# A nanobody against a family I36 peptidase inhibitor

The nanobody covers a patch of β-strands and adjoining loops on its target, a peptidase inhibitor of family I36 from Nonomuraea. The strands offer aromatic rings, a pair of glycines and several acidic side chains, while a neighbouring loop carries positive charge. Nothing here is measured: the structures are predictions, and every outcome is computed from them.

Target sequence: MMRTFLVTASALTLLLGLAPAAQAANPPFCKGVKPCFLGGDVGVTWVNAAASSSAQGRKVAARLLRNAKAVHRKYGAPEWIDINVLKKGACWRKYGGITRKPSRACLYEHVERKLS

Starting nanobody: EVQLLESGGGEVQPGGSLRLSCAASGFAVGDYYMSWYRQAPGKQREWVSVILWTGRTYYAESVKGRFTISRDNAKNTLYLQMSSLRAEDTAVYYCAKRDWSGGRPSNYWGQGTLVTVKP

Predicted starting complex, target first:
Amino acid sequence: MMRTFLVTASALTLLLGLAPAAQAANPPFCKGVKPCFLGGDVGVTWVNAAASSSAQGRKVAARLLRNAKAVHRKYGAPEWIDINVLKKGACWRKYGGITRKPSRACLYEHVERKLS
Amino acid sequence: EVQLLESGGGEVQPGGSLRLSCAASGFAVGDYYMSWYRQAPGKQREWVSVILWTGRTYYAESVKGRFTISRDNAKNTLYLQMSSLRAEDTAVYYCAKRDWSGGRPSNYWGQGTLVTVKP
């Protein structure tokens, strides 16, 4: 029995606006990034991730952006990505698992990008 | 406690305009993605539009160019300006606070406001 903490097929359907038969079994937004949390609405995906430094934060954001572009190429969605790389520790505990505007002191990176 | 109160619905002729409002309390609308959804009789609730906490907006293809989502953070109120209304826009319109937790959406909805476009 496989247990997964990644975005389920239902959550991927909501985020990508795809018919169930067209959904990927794997949630590719978070490939190579841990921790990683997904939210959003139709056409725009919210991503929270964590890093230990500003330099690591830039690398995590770049990886998430590459993942998002690959998802867009495959599915034609989402049109936009909203990436939030938080400081590990208290900031991740407070903001990492929810979709609320994080405090500026908690962010290493915030990237909002059109994927078309 | 999160509360959302929609208003501004009514009857309108095709081609007409309406402005819907959603007064929010218990949270700041500027901190979250805020959305409009609608549900026509006998149909599933469908997404209409979203405004991100940065202020960027997105629309369902069926309403793009005719509807405008906006907000007033000082009044803690979300708006939907609808124009060039058509019969297929007849529905109960709901504002929603988009809140994700535990890998699934957790939506707070208002009671809705009815828009009727009469031919």
């Amino acid at each position: 029995m496989m247990r997964t903490f990644l975005v389920t097929a239902s959550a991927l359907t909501l985020l990508l606006g795809l018919a169930p038969a067209a959904q990927a079994a794997n949630p590719p937004f978070c490939k190579g990034v841990k921790p990683c949390f997904l939210g959003g609405d139709v056409g725009v995906t919210w991503v929270n991730a964590a890093a230990s430094s500003s330099a690591q934060g830039r690398k995590v954001a770049a990886r998430l952006l590459r993942n998002a572009k690959a998802v867009h190429r495959k599915y034609g969605a989402p049109e936009w990505i909203d990436i939030n790389v938080l400081k590990k520790g208290a900031c991740w505990r407070k903001y990492g698992g929810i979709t609320r505007k994080p405090s500026r002191a908690c962010l290493y990176e915030h990237v909002e990008r059109k994927l078309s | 406690e999160v509360q959302l109160l929609e208003s501004g619905g009514g009857e309108v002729q095709p081609g007409g305009s309406l402005r819907l409002s959603c007064a929010a309390s218990g949270f700041a609308v500027g901190d979250y993605y805020m959305s409009w959804y609608r549900q026509a009789p006998g149909k599933q609730r469908e997404w209409v539009s979203v405004i991100l906490w940065t202020g960027r907006t997105y629309y369902a293809e069926s309403v793009k160019g005719r509807f405008t989502i906006s907000r007033d953070n000082a009044k803690n109120t979300l708006y939907l300006q609808m124009s060039s209304l058509r019969a297929e826009d007849t529905a109960v319109y709901y504002c929603a606070k988009r809140d994700w937790s535990g890998g699934r959406p957790s939506n707070y909805w208002g009671q809705g406001t009815l828009v009727t476009v009469k031919p």

Numbering is sequential along each chain, with no antibody scheme applied. At the start, CDR1 reaches from target W46 and D82 to the target loop at T99, R100 and K101. CDR2 covers target V44, W80 and E112, and CDR3 lies across target F37, G39 and G40. Each step makes one mutation in the incumbent, the best design so far, and is judged against it.

## CDR3 and the glycine-bearing strand

The first step, R98K in CDR3, ranks better and becomes the incumbent. Arginine and lysine both rest against target D41 and form a salt bridge with it. Lysine's compact charged group may fit more easily at an aspartate that also takes hydrogen bonds from binder S35 and Y37, but the contacts themselves do not explain the gain.

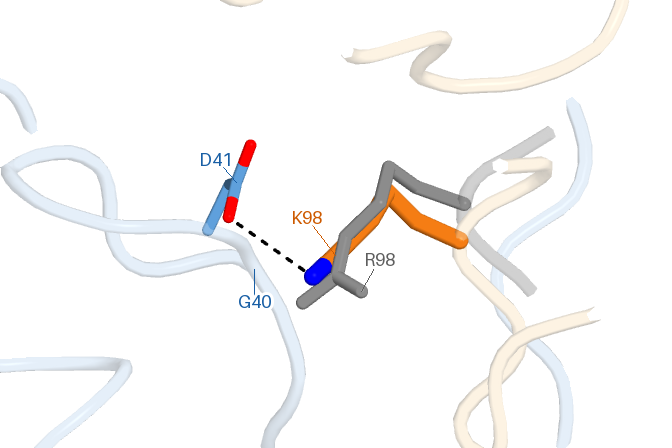
R98K beside target G40 and D41, with the old side chain gray, the new one orange and target residues blue. Throughout, dashed lines are the polar contacts of just the one model drawn; a bond that most other predictions lack is treated as absent in the text.

G103E, further along CDR3, comes out far behind in the prediction. The glycine only grazes target F37, yet with glutamate the nanobody cannot be placed reliably. The loop may need glycine's backbone freedom, or lack room for a charged side chain.

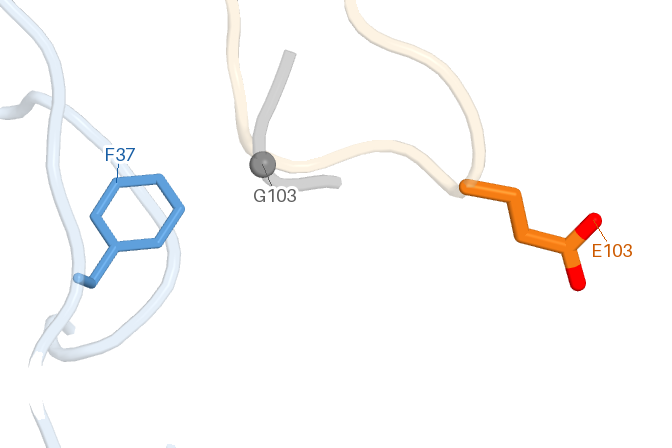
G103E near target F37, with the variant laid onto the earlier design's pose.

W100F ranks far worse. This CDR3 tryptophan contacts target A11, L15, F37, G39 and T99, and hydrogen-bonds to the backbone of target G40. Phenylalanine finds other neighbours, including target L38, W46 and I98, but loses both that bond and the one from its own backbone to target T99. Hydrophobic packing alone apparently cannot replace the indole, which also offers an NH donor.

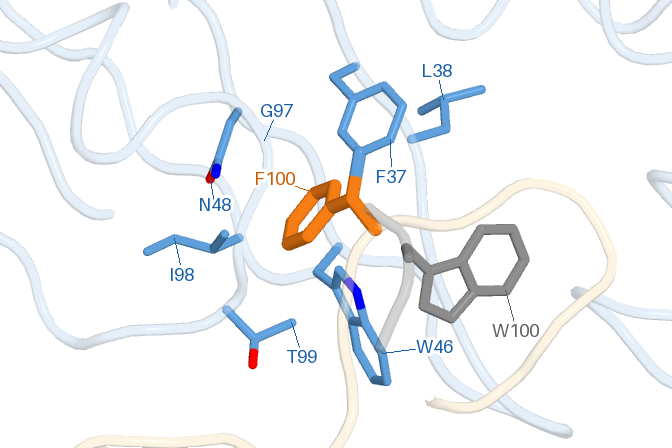
W100F among target F37, L38, W46, N48, G97, I98 and T99.

Removing the side chain with W100G is also expected to hurt badly. No dependable binding arrangement emerges, which supports reading the tryptophan as an anchor on the backbone exposed by the target's glycines.

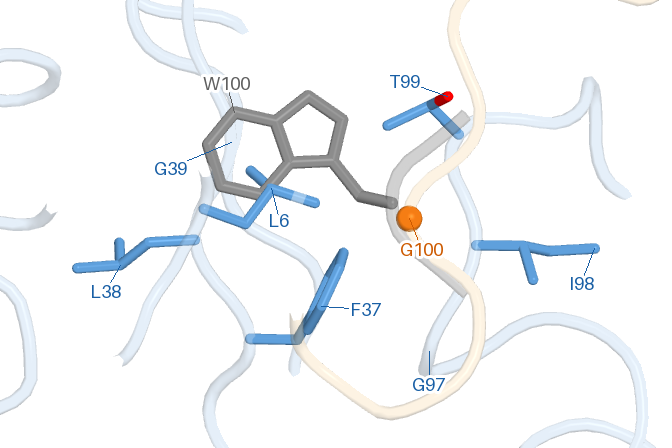
W100G with target L6, F37, L38, G39, G97, I98 and T99.

## CDR1 at the basic loop

D31Y ranks worse. The aspartate forms a salt bridge with target R100 and a backbone hydrogen bond with target K101. Tyrosine keeps the backbone bond and lies against both residues, but that packing seems a poor exchange for a complementary charge.

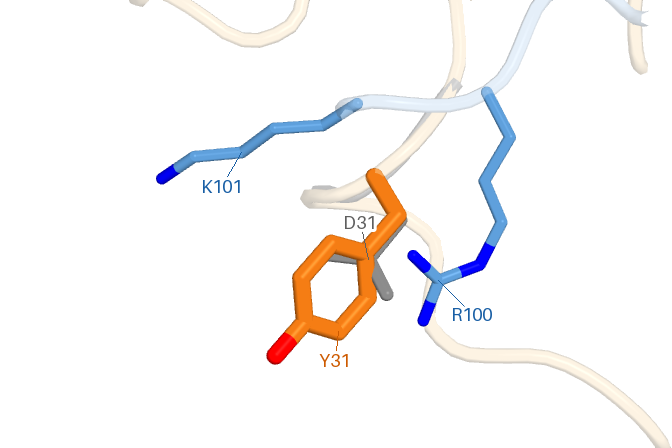
D31Y beside target R100 and K101.

## Packing along CDR3 and CDR2

With P105F in CDR3, the design falls far behind in the prediction. Proline makes only glancing contact with target A11, and the variant has no convincing placement. Proline may be holding the loop's shape, or the phenyl ring may be too bulky here.

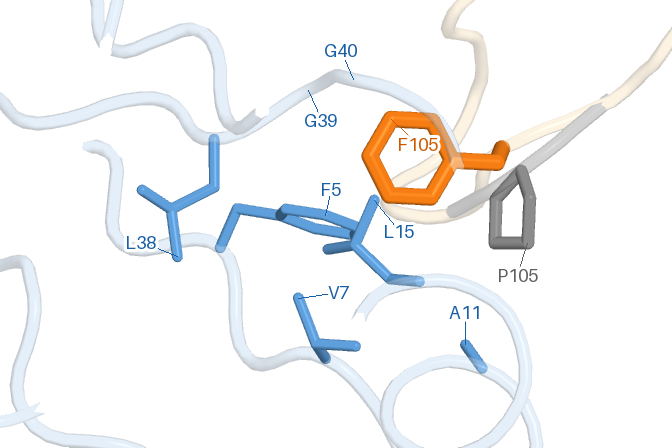
P105F with target F5, V7, A11, L15, L38, G39 and G40.

L52V in CDR2 is expected to hurt. Leucine sits against target V44, whereas valine hardly reaches either it or target E112. Binder Y58 also loses contact with target G43 and E79, so the shorter side chain probably loosens this part of the interface.

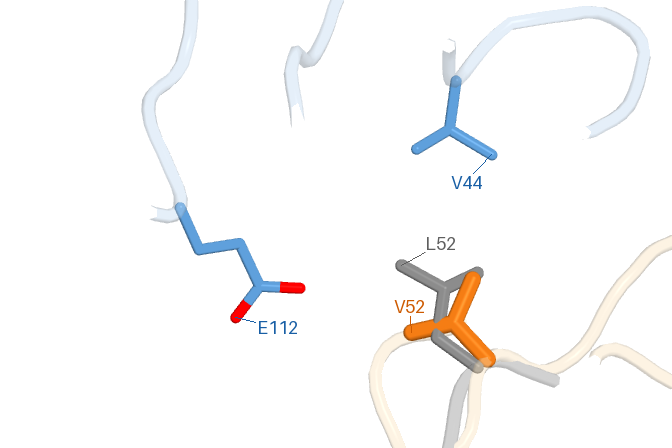
L52V near target V44 and E112.

Back in CDR3, D99Y comes out far ahead in the prediction and joins K98 in the incumbent. Aspartate only brushes target T99, while tyrosine packs against target I98 and T99. Binder W100 gains a backbone-to-backbone hydrogen bond with target T99, and binder D31 gains packing on target K101, although binder Y32 leaves target T99. The ring plausibly fills an underused spot and seats CDR3 more closely against this loop.

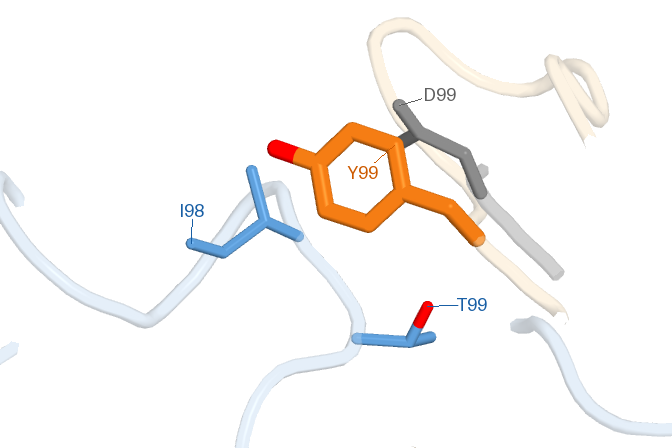
D99Y beside target I98 and T99.

## CDR2 at target E112

T54N ranks worse than the new incumbent. Both side chains hydrogen-bond to target E112, but with asparagine, packing is lost between binder L52 and target E112 and between binder Y33 and target D82. A new contact from framework R45 to target F5 does not make up the difference. Threonine's compact shape may let it bond without disturbing its neighbours.

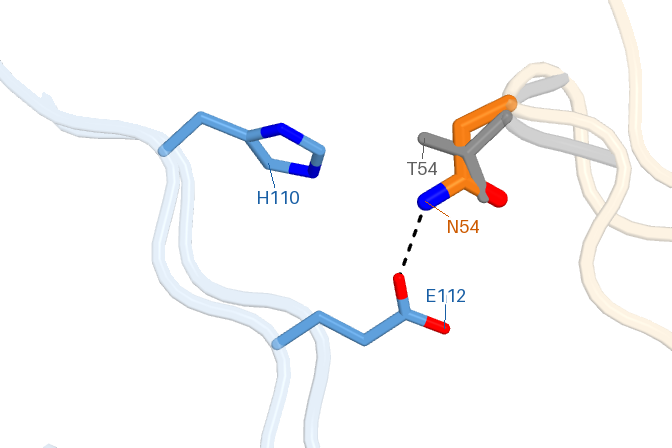
T54N beside target H110 and E112.

T54D is expected to hurt a great deal, and leaves the complex without a reliable arrangement. Aspartate replaces a hydrogen-bond donor with a negative charge next to target E112, making repulsion the likely cause.

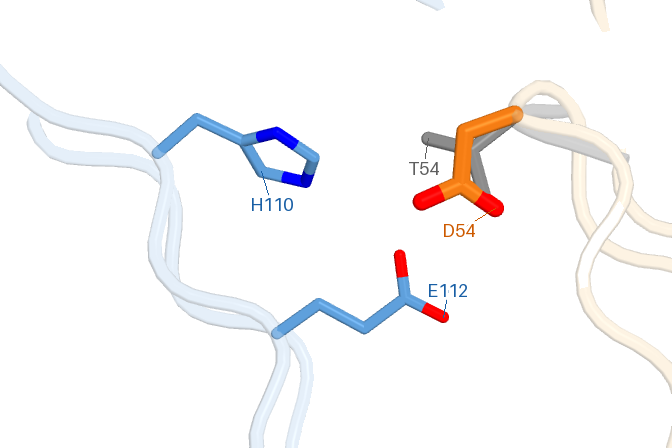
T54D near target H110 and E112, with the variant laid onto the earlier design's pose.

## The tyrosines of CDR1 and CDR2

Y32V in CDR1 ranks far worse. Tyrosine lies against target R100, while valine merely skims target T99. The nanobody shifts, and binder D31 loses its salt bridge to target R100, suggesting that the ring helps position the arginine for that pairing.

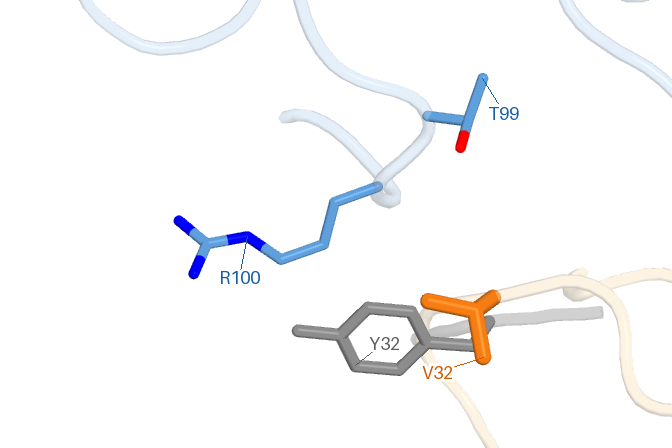
Y32V near target T99 and R100.

Next door, Y33W comes out far behind in the prediction. Tyrosine nestles among target G40, V44, W46 and D82, and hydrogen-bonds to that aspartate. Tryptophan keeps those neighbours and adds target T45, but loses the bond, while binder D31, V50 and L52 each give up a contact. The missing hydroxyl and the extra bulk may both matter.

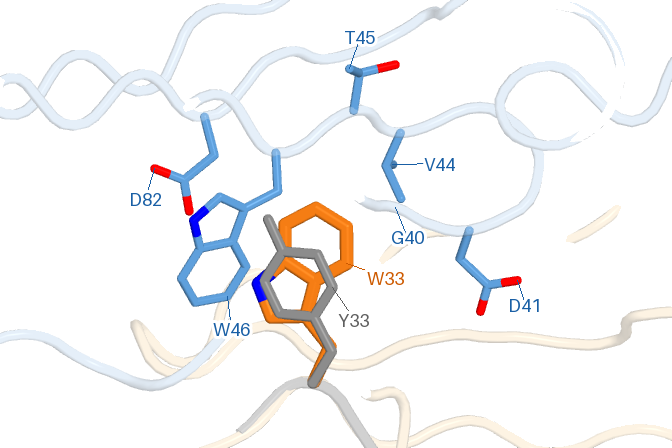
Y33W among target G40, D41, V44, T45, W46 and D82.

The smaller Y33N also ranks far worse. Of the tyrosine's partners, asparagine retains only target W46. The nanobody moves, bringing framework W109 onto target F5 and breaking the hydrogen bond from framework W47 to target D41. A short polar group seems unable to span this site.

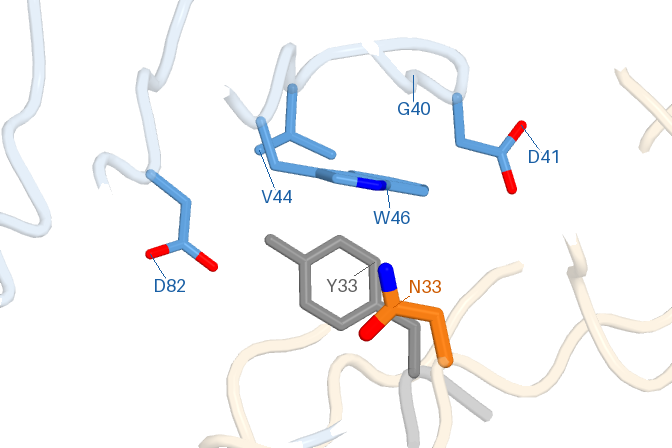
Y33N with target G40, D41, V44, W46 and D82.

Y33R is expected to hurt severely as well. Arginine could in principle pair with target D82, yet the prediction finds no trustworthy placement. Together, these replacements suggest that the site needs both tyrosine's ring size and its terminal hydroxyl.

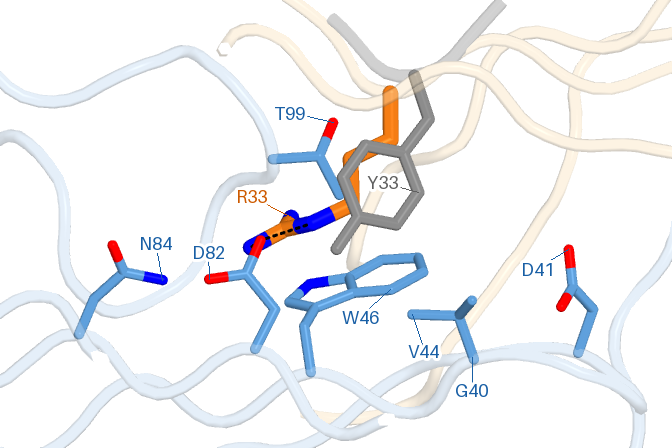
Y33R with target G40, D41, V44, W46, D82, N84 and T99.

In CDR2, Y58A ranks about level, and the incumbent keeps its tyrosine. The ring's contact with target W80 gives way to an alanine contact with target G43. Binder W47, V50 and T54 gain packing nearby, which may offset the missing ring.

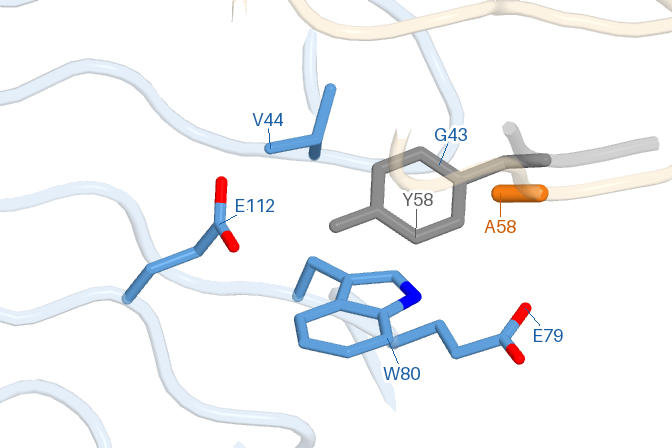
Y58A among target G43, V44, E79, W80 and E112.

Returning to CDR1, Y32W falls far behind in the prediction. Tryptophan still meets target R100 and adds target T99, but the nanobody is displaced. CDR3 picks up target A11 and L14, while binder D31, Y33 and L52 lose packing. The larger ring probably fits only by moving its surroundings.

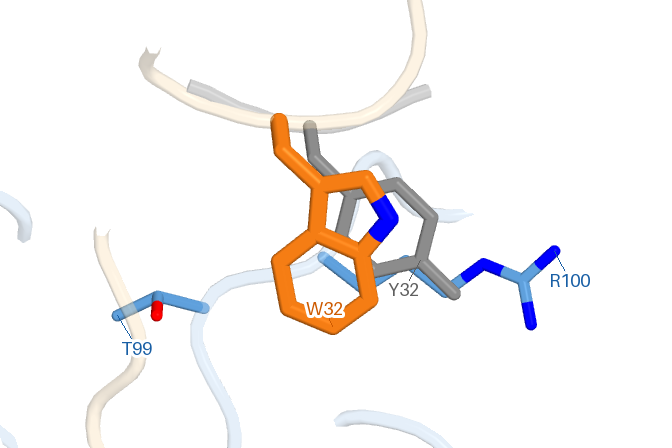
Y32W beside target T99 and R100.

Y32F leaves the ranking essentially unchanged and is not carried forward. Phenylalanine rests on target R100 as tyrosine does. Set beside valine and tryptophan, this suggests that a single six-membered ring matters here and the hydroxyl is dispensable.

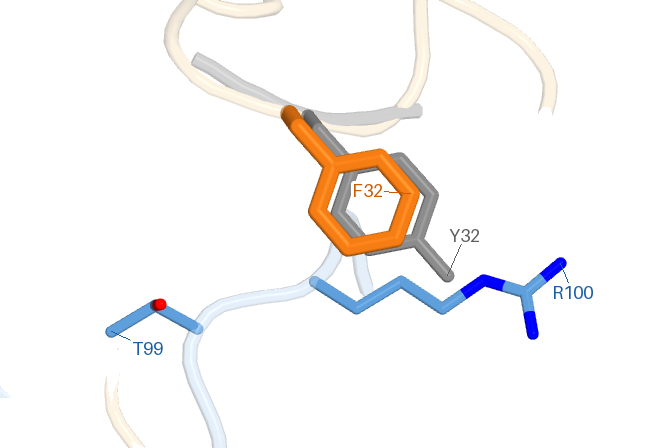
Y32F beside target T99 and R100.

## CDR2 between target W80 and E112

R56T ranks better and enters the incumbent. Arginine packs against target W80 and E112 and forms a salt bridge with the glutamate. Threonine keeps both contacts and makes a hydrogen bond instead. Binder W53 gains a hydrogen bond to target D82, and binder T54 now packs against target E112. The shorter side chain may let CDR2 settle closer, outweighing the lost charge pair.

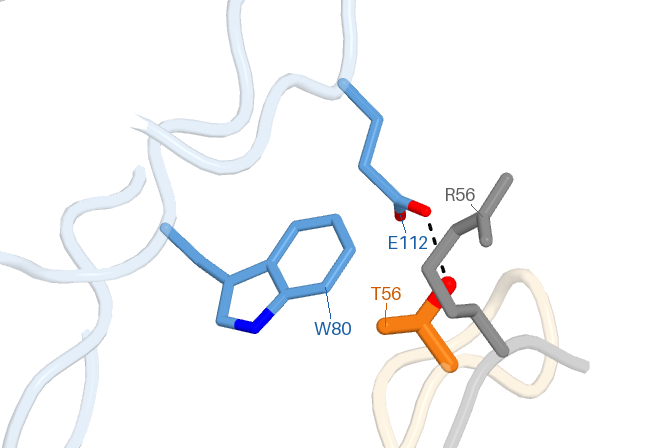
R56T beside target W80 and E112.

## The whole interface

The best design of the series carries R56T, R98K and D99Y. It ranks far better than the start, and its interface is predicted with confidence.

Final nanobody: EVQLLESGGGEVQPGGSLRLSCAASGFAVGDYYMSWYRQAPGKQREWVSVILWTGTTYYAESVKGRFTISRDNAKNTLYLQMSSLRAEDTAVYYCAKKYWSGGRPSNYWGQGTLVTVKP

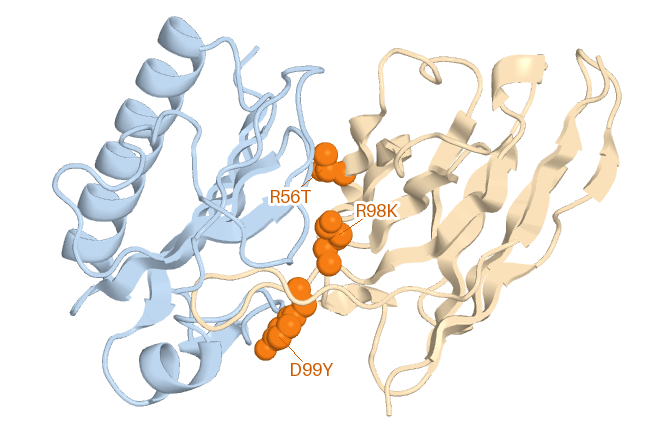
The final complex, with the target pale blue, the binder pale orange and side chains that differ from the start as orange spheres.

The predictions favor a binder built around specific aromatic residues. W100 covers the target's glycine-bearing strand and bonds to its backbone, while Y33 combines packing with a hydrogen bond to target D82. At the basic loop, they favor tyrosine at binder position 99 against target I98 and T99, and tyrosine or phenylalanine at 32 with aspartate at 31 to engage target R100.

Among the acidic sites, target D41 is predicted to prefer lysine over arginine at binder position 98, and target E112 to prefer threonines at 54 and 56. Leucine at 52 supplies the reach to target V44, whereas the ring at 58 appears optional.

The predictions disfavor shrinking W100 or L52, replacing Y33, changing the ring size at 32, giving up the charge at 31, and putting asparagine or especially aspartate at 54. They also favor keeping binder G103 and P105, which scarcely touch the target but may shape the loop that presents W100.